Nanobody variants against a DUF4160 domain-containing protein

A phenylalanine on one of the target's strands offers its ring to the nanobody, with loops and a helix completing the site around it. The target is a DUF4160 domain-containing protein from Burkholderiaceae.

Target sequence: MPTIIDRNGYRVLVRTADPRPAHVHVRGAGYEVVFLLNCPQGPLALREFKGNIPAARIRRLANEIETELAVMCAAWRKYHGRYY

Starting nanobody: EVQLVESGGGLVQPGGSLRLSCAASGFTISSYFMSWVRQAPGKGLEWIGEINLKDNPNYNPSLKSLVTISRDNSKNTLYLQMNSLRAEDTATYYCTAFNLKPIGDDDGYDYWGQGTTVTVSS

Folding the sequences together gives this model.
């Protein structure tokens, strides 16, 4: 399960066995969020979450991932070939 | 048209309780993080708390013992119960709604009401 970003407090992953469309998993302490990437141009959408994650955290995570969208989409394509 | 309309504000005595309502139209509140935010005169915005899409609340730790956020999805209405009110609780109270939408440079919530004013005074 390749990690794209590993920061103190959370990591962003592409799961190689997951189906399309292109998405990433974000795992932090007590939560997991799944963002649809909408590659290649975005914007991110919230697909699912686990845990009691506040909206402000979701907005911050989405903004951070969006600034690196090209990296996220390239990682998805490396393992899955197609976005859709 | 999307609208959030807050109501229930007014004058209340110190130590009193007040329940604010936020009626939503043009969207379904169960699909959003619904929040309350307030702004005291001359101060910045203060987040009170929220209730997420799965009905789990989160509160500002400094207000947690004084407030309760709930919603009635059948009435598309969000509520804020406030107890033990003090002069420092005098503010305009806003209802907000957030879900992930096309992201600009705005760090705020997606939809905002016009606010309802609460004045705590004897």
């Amino acid at each position: 399960m390749p990690t794209i970003i590993d920061r103190n407090g959370y990591r962003v992953l592409v799961r190689t066995a997951d189906p399309r469309p292109a998405h990433v998993h974000v795992r932090g302490a007590g939560y997991e969020v799944v963002f649809l990437l909408n590659c290649p141009q975005g914007p991110l959408a919230l697909r699912e979450f686990k845990g009691n994650i506040p909206a402000a955290r979701i907005r911050r995570l989405a903004n951070e991932i969006e600034t690196e969208l090209a990296v996220m989409c390239a990682a998805w394509r490396k393992y899955h070939g197609r976005y859709y | 048209e999307v609208q959030l309309v807050e109501s229930g504000g007014g004058l209340v005595q110190p130590g009193g309780s007040l329940r604010l309502s936020c009626a939503a139209s043009g969207f379904t509140i169960s699909s959003y993080f619904m929040s309350w935010v307030r702004q005291a005169p001359g101060k910045g915005l203060e987040w009170i708390g929220e209730i997420n899409l799965k009905d789990n609340p989160n509160y500002n730790p400094s207000l947690k013992s004084l407030v309760t956020i709930s919603r009635d999805n059948s009435k598309n209405t969000l509520y804020l119960q406030m107890n033990s009110l003090r002069a420092e609780d005098t503010a305009t109270y806003y209802c907000t709604a957030f879900n992930l939408k096309p992201i600009g440079d705005d760090d705020g919530y997606d939809y905002w009401g016009q606010g309802t004013t609460v004045t705590v005074s004897s």

That phenylalanine is target F49. Numbering runs sequentially along each chain, not by an antibody scheme, and both chains have an N52. Each mutant carries one nanobody substitution and is compared with the current lead, initially the starting design. All structures and effects on binding come from calculation, not experiment.

What does E50Y do in the nanobody's CDR2? Prediction: The calculation strongly disfavors it. Binder E50 lies against target P54 and A55 and hydrogen-bonds to the A55 backbone. With tyrosine, no reliable binding arrangement emerges, perhaps because the bulky ring cannot reproduce that bond.

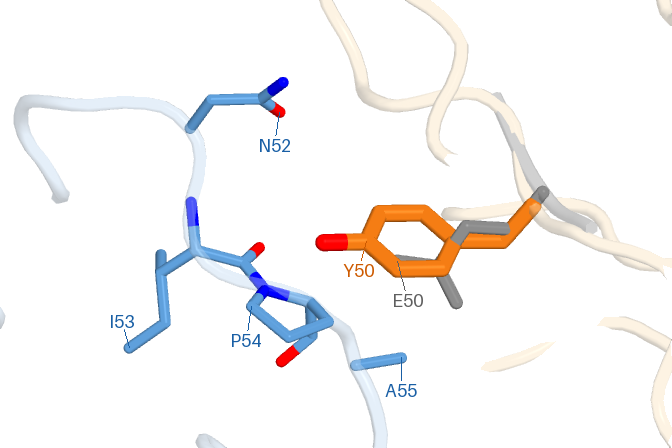
E50Y overlaid on the earlier design's pose near target P54 and A55, with the old side chain gray, the new one orange and target residues blue. Dashes in these pictures mark polar contacts in a single prediction; only those that persist from model to model count as bonds in the text.

How does K54Y, also in CDR2, fare? Prediction: It is disfavored. The lysine forms a salt bridge with target E48, hydrogen-bonds to the backbone of target F49 and rests against that residue. The mutant's placement is uncertain, and losing the positive charge is one plausible cause.

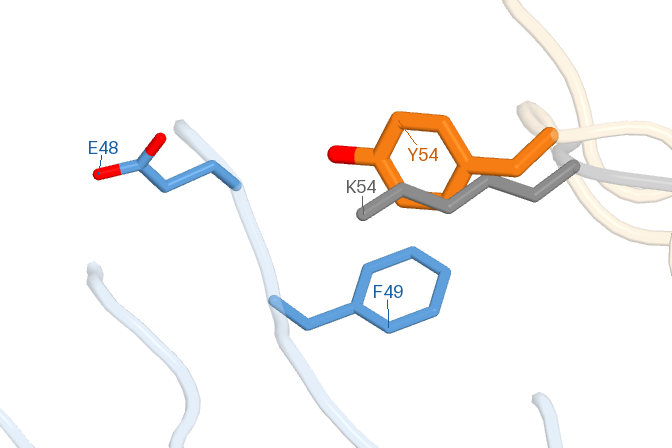
K54Y beside target E48 and F49.

What follows from F98H in CDR3? Prediction: This mutant is disfavored. Binder F98 leans on A55, I58 and R59 of the target helix. Histidine keeps a ring but makes it polar, which may suit this largely nonpolar patch poorly; its own contacts cannot be assigned reliably.

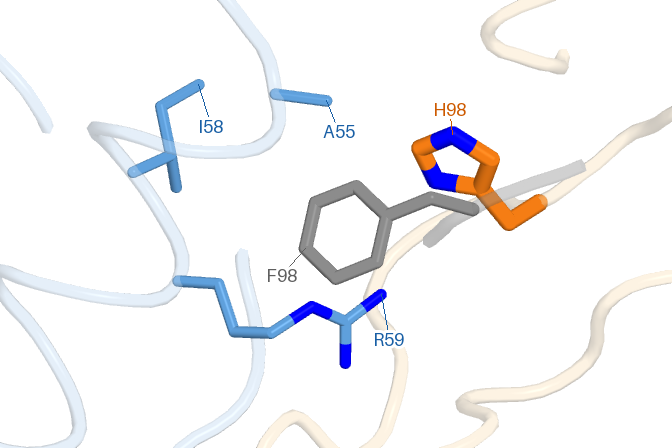
F98H with target A55, I58 and R59.

How does N56Q in CDR2 compare? Prediction: The calculation favors it, and it becomes the current lead. The asparagine only grazes target N52, whereas glutamine settles against it. An extra methylene appears to give the same amide group the reach to meet this target loop.

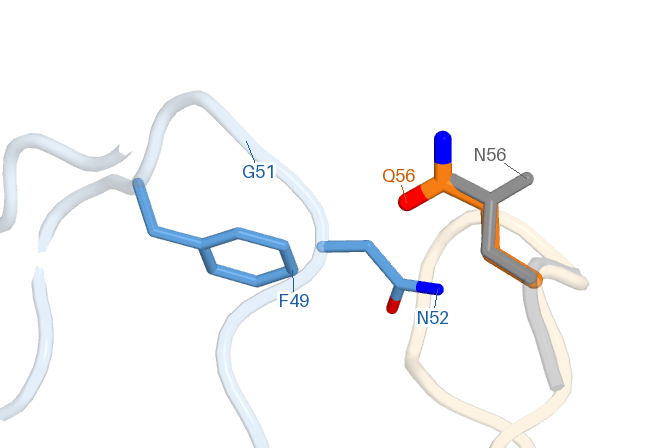
N56Q near target F49, G51 and N52.

What happens with P102A in CDR3? Prediction: It is strongly disfavored. The proline touches target P43 in the starting design but has no consistent contact in the current lead, and the mutant cannot be placed with confidence. Contacts do not explain this result, though proline's rigidity may help shape CDR3.

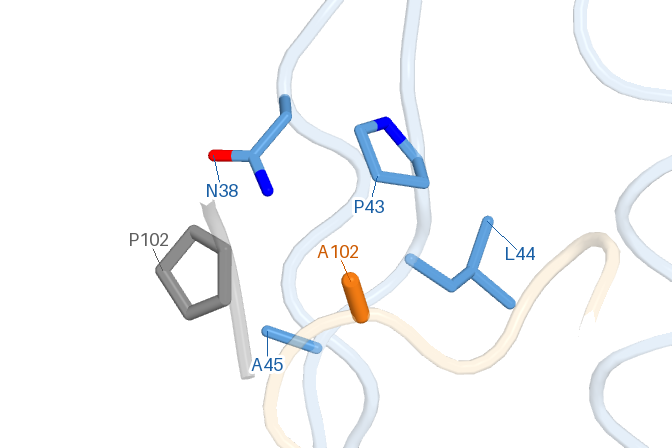
P102A overlaid on the earlier design's pose, near target P43, L44 and A45.

What is the effect of K54R in CDR2? Prediction: The calculation disfavors it by a wide margin. Arginine still lies against target F49 and bonds to its backbone, but the salt bridge to target E48 disappears. Taken with K54Y, this suggests that the site needs a positive charge delivered with lysine's length and shape.

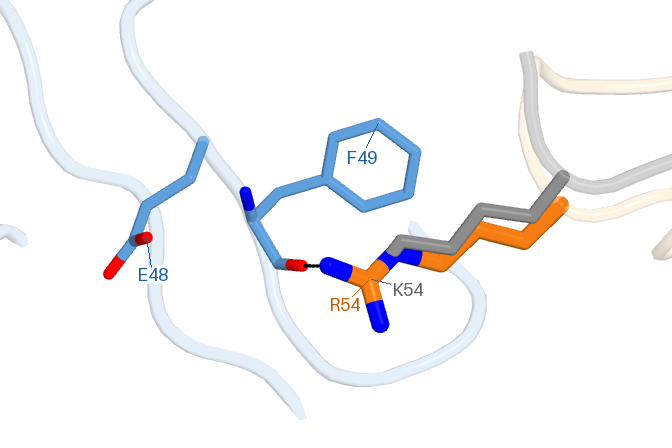
K54R beside target E48 and F49.

Where does N99S in CDR3 rank? Prediction: It is heavily disfavored. Binder N99 merely brushes target L46, yet the serine mutant has no dependable modelled position. So faint a contact does not account for the loss; the asparagine might instead support the loop's conformation.

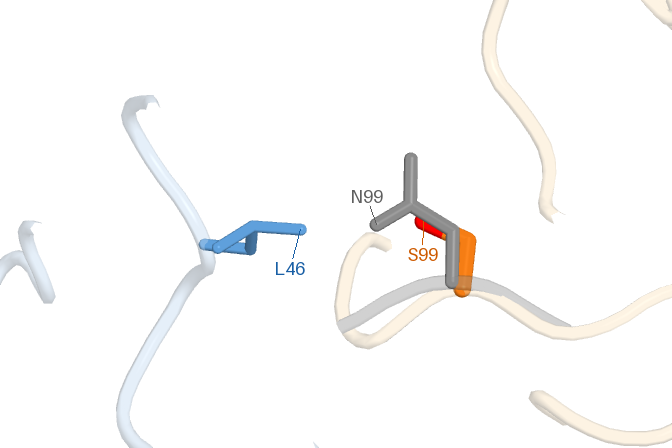
N99S near target L46.

What does P57T do in CDR2? Prediction: The calculation is essentially indifferent, and the current lead stays. Both residues hydrogen-bond to target N52 through their own backbone, which may be why the side chain matters little here. Binder F98 also regains contact with target I58, without evident benefit.

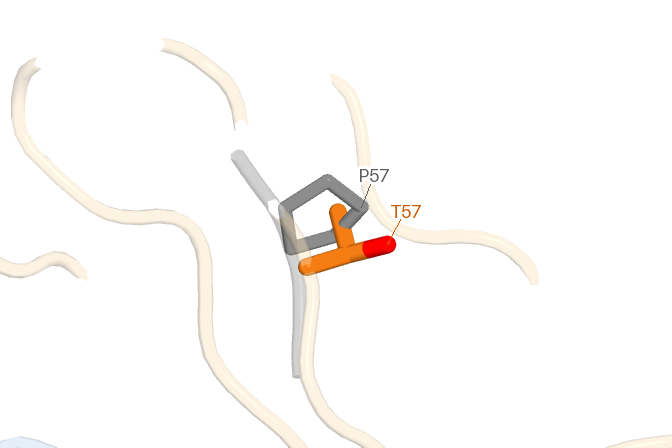
P57T, with no target residue close enough to be drawn.

How does F98A in CDR3 fare? Prediction: It is favored and joins N56Q in the current lead. The phenylalanine rests on target A55 and R59, while alanine scarcely reaches R59. Binder L100 shifts away from target F35, A45 and A62 onto A55 and R59, and binder N58 picks up target P54. Since histidine at position 98 is disfavored, the benefit may come from removing the ring and making room for neighbors to repack.

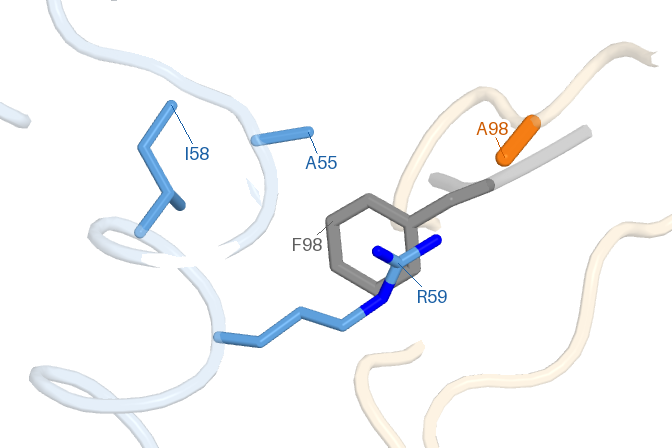
F98A with target A55, I58 and R59.

What does P57T do now that F98A is present? Prediction: It is neither favored nor disfavored, so proline is retained. The backbone hydrogen bond to target N52 again survives, suggesting that the repacking around CDR3 leaves this position's needs unchanged.

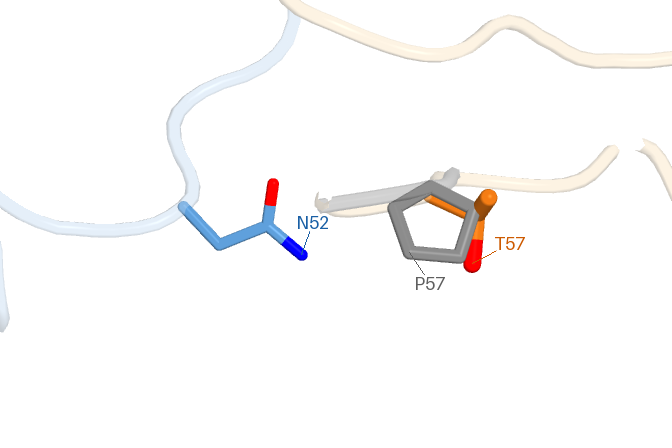
P57T near target N52.

What follows from E50I in CDR2? Prediction: The mutant is strongly disfavored. In the current lead, the glutamate hydrogen-bonds to the backbone of target A55. Isoleucine's hydrocarbon side chain cannot do so, which may explain why no convincing complex is found.

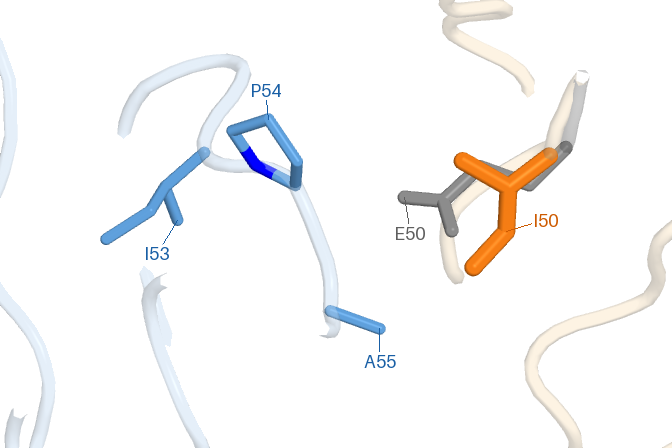
E50I overlaid on the earlier design's pose, near target I53, P54 and A55.

How does L53Q in CDR2 compare? Prediction: The calculation sharply disfavors it. Leucine sits against target F49, while the glutamine mutant's binding position is unresolved. A polar amide is probably a poor replacement for a nonpolar surface next to this ring.

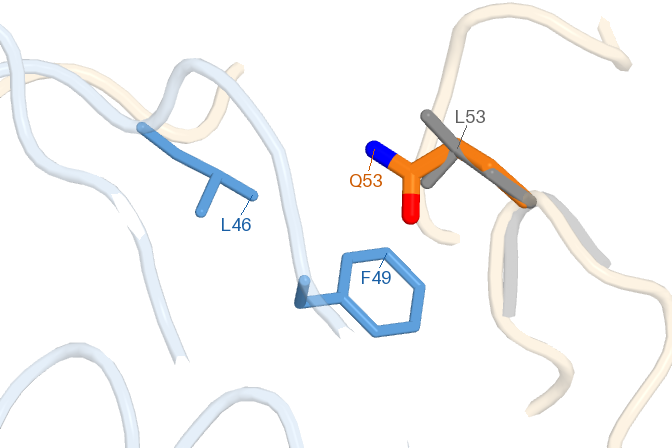
L53Q overlaid on the earlier design's pose, near target L46 and F49.

What happens with Q56Y in CDR2? Prediction: It is disfavored by a large margin. Glutamine lies against target N52, and tyrosine yields no trustworthy arrangement. With asparagine also ranking below glutamine, this spot seems to reward reach in a slender, flexible side chain.

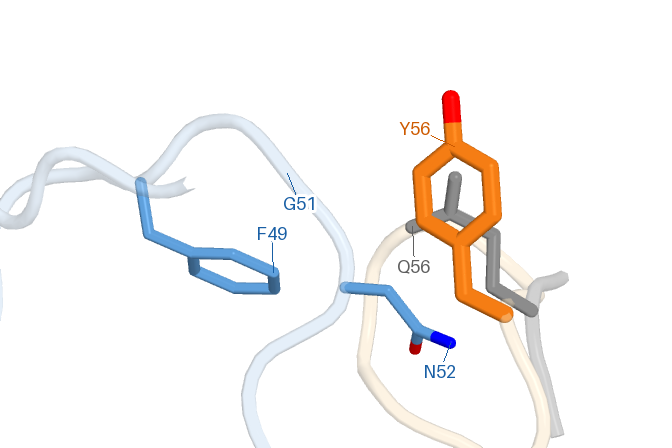
Q56Y near target F49, G51 and N52.

What is the effect of F33R in CDR1? Prediction: The calculation strongly disfavors this substitution. Binder F33 spans target F49 on the strand and A55 and I58 on the helix. Arginine would bring a charge into that hydrophobic cluster, a likely reason the mutant cannot be positioned reliably.

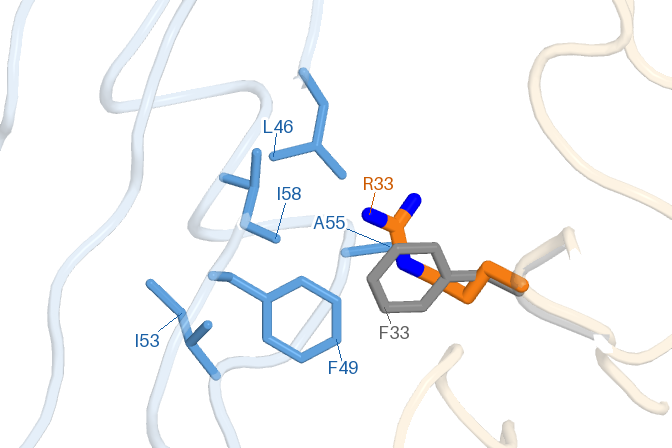
F33R overlaid on the earlier design's pose, near target F49, A55 and I58.

Where does I103P in CDR3 rank? Prediction: It is heavily disfavored. In the current lead, the isoleucine nestles among target F35, R59 and A62, and its backbone hydrogen-bonds to that of target L44. The mutant's placement is unclear. Proline has less reach and no backbone NH, so it could upset both kinds of contact.

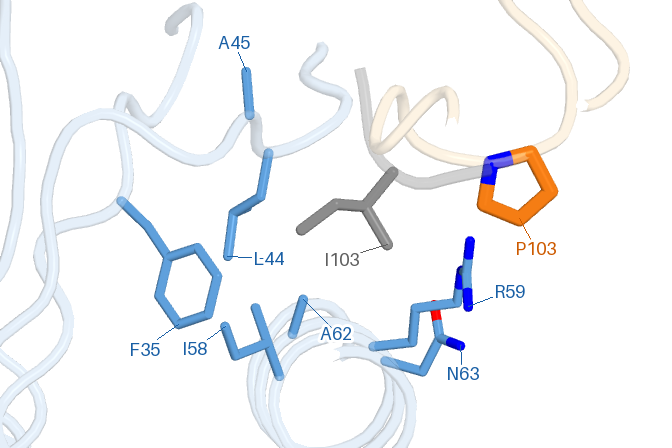
I103P overlaid on the earlier design's pose, near target F35, L44, R59 and A62.

What does L53M do in CDR2? Prediction: The calculation favors it, and it is carried forward with N56Q and F98A. Methionine rests on target F49 as leucine does, while binder L100 loses contact with target A55. These contacts do not explain the gain. Methionine may fit the ring more flexibly than leucine while staying nonpolar, unlike glutamine.

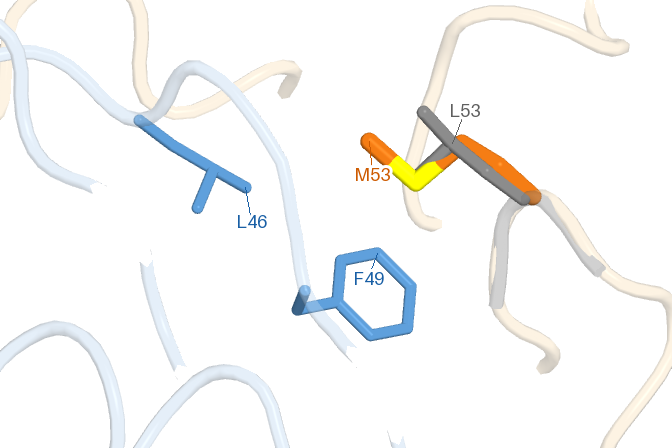
L53M beside target L46 and F49.

How does E50Q in CDR2 fare? Prediction: It is strongly disfavored. Glutamate holds the hydrogen bond to the target A55 backbone, and even the similarly shaped glutamine gives no credible complex. Tyrosine, isoleucine and glutamine all lack the carboxylate, which points to that charged acceptor as the important feature.

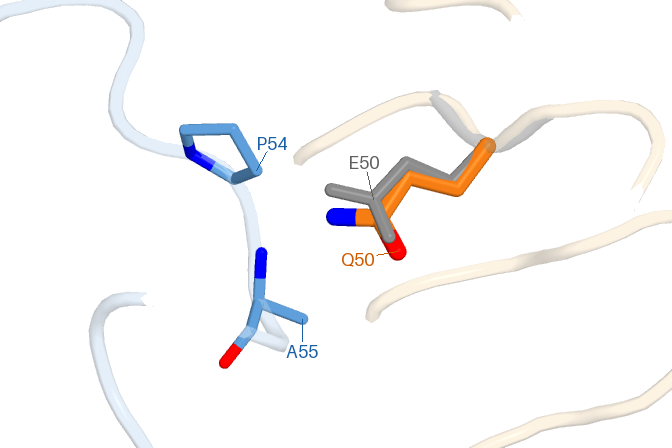
E50Q overlaid on the earlier design's pose, near target P54 and A55.

What follows from K101W in CDR3? Prediction: The calculation disfavors it. Lysine lies along target A45 and L46; tryptophan keeps both and adds target L36. The wider contact does not explain the lower ranking, which may reflect the ring's bulk or the lost charge.

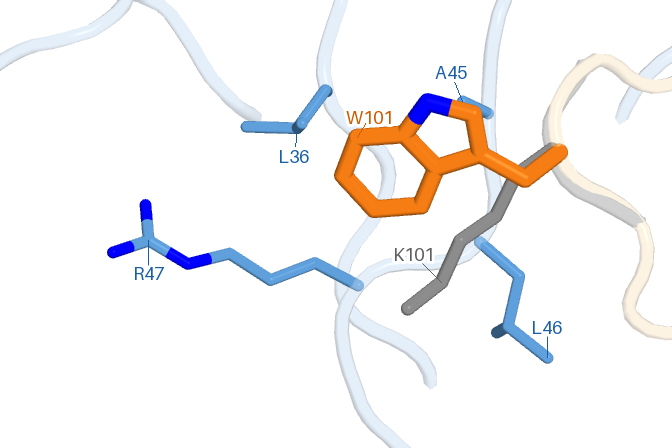
K101W with target L36, A45, L46 and R47.

What does I103P do now that L53M is present? Prediction: It is again strongly disfavored. Isoleucine contacts target F35, A45, R59 and A62 and pairs its backbone with target L44, whereas proline only skims R59. Binder L100 gains target A55 but loses both its packing and its backbone hydrogen bond with target L46. The disruption therefore seems to spread along CDR3.

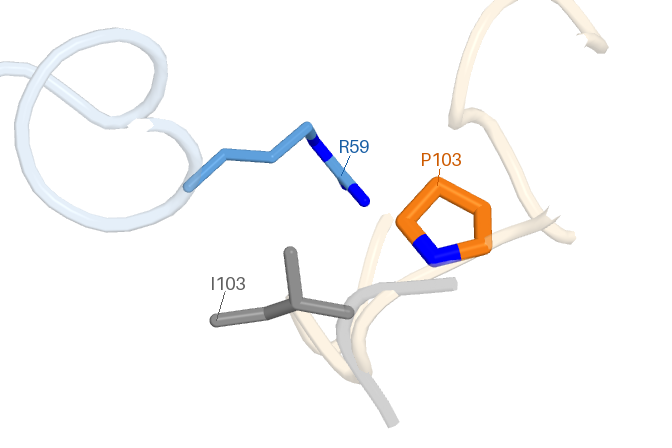
I103P near target R59, with the old binder overlaid on the new pose.

The best design of the series is L53M+N56Q+F98A. The calculation strongly favors it over the starting nanobody, and its interface is predicted with confidence.

Final nanobody: EVQLVESGGGLVQPGGSLRLSCAASGFTISSYFMSWVRQAPGKGLEWIGEINMKDQPNYNPSLKSLVTISRDNSKNTLYLQMNSLRAEDTATYYCTAANLKPIGDDDGYDYWGQGTTVTVSS

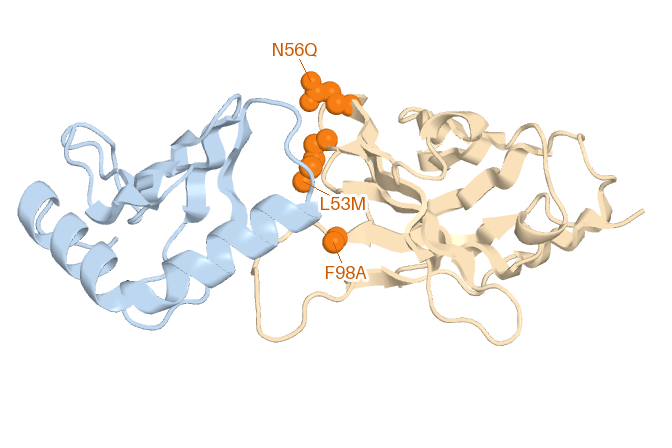
The whole final complex, with the target pale blue, the binder pale orange and the side chains of L53M+N56Q+F98A as orange spheres.

Against this target, the predictions favor nonpolar company for F49. On the binder, that means phenylalanine at 33, which also reaches the target helix, and methionine ahead of leucine at 53. The polar preferences in CDR2 are narrow: glutamate at 50 for the target A55 backbone, lysine at 54 for target E48, and glutamine at 56 against target N52. Binder N52 and N58 also hydrogen-bond to target N52, though neither is varied here, and binder position 57 accepts proline or threonine.

In CDR3, the predictions favor a small alanine at 98, with binder L100 and I103 lying against the target helix and pairing their backbones with target L46 and L44, respectively. They also favor keeping binder N99, K101 and P102, although contacts alone do not show why.

The changes to avoid on the binder, by these calculations, are removing the carboxylate at 50, putting a charge at 33 or a polar amide at 53, introducing large rings at 54, 56 or 101, and placing histidine at 98 or proline at 103. Even conservative substitutions such as K54R and E50Q are predicted to cost a great deal.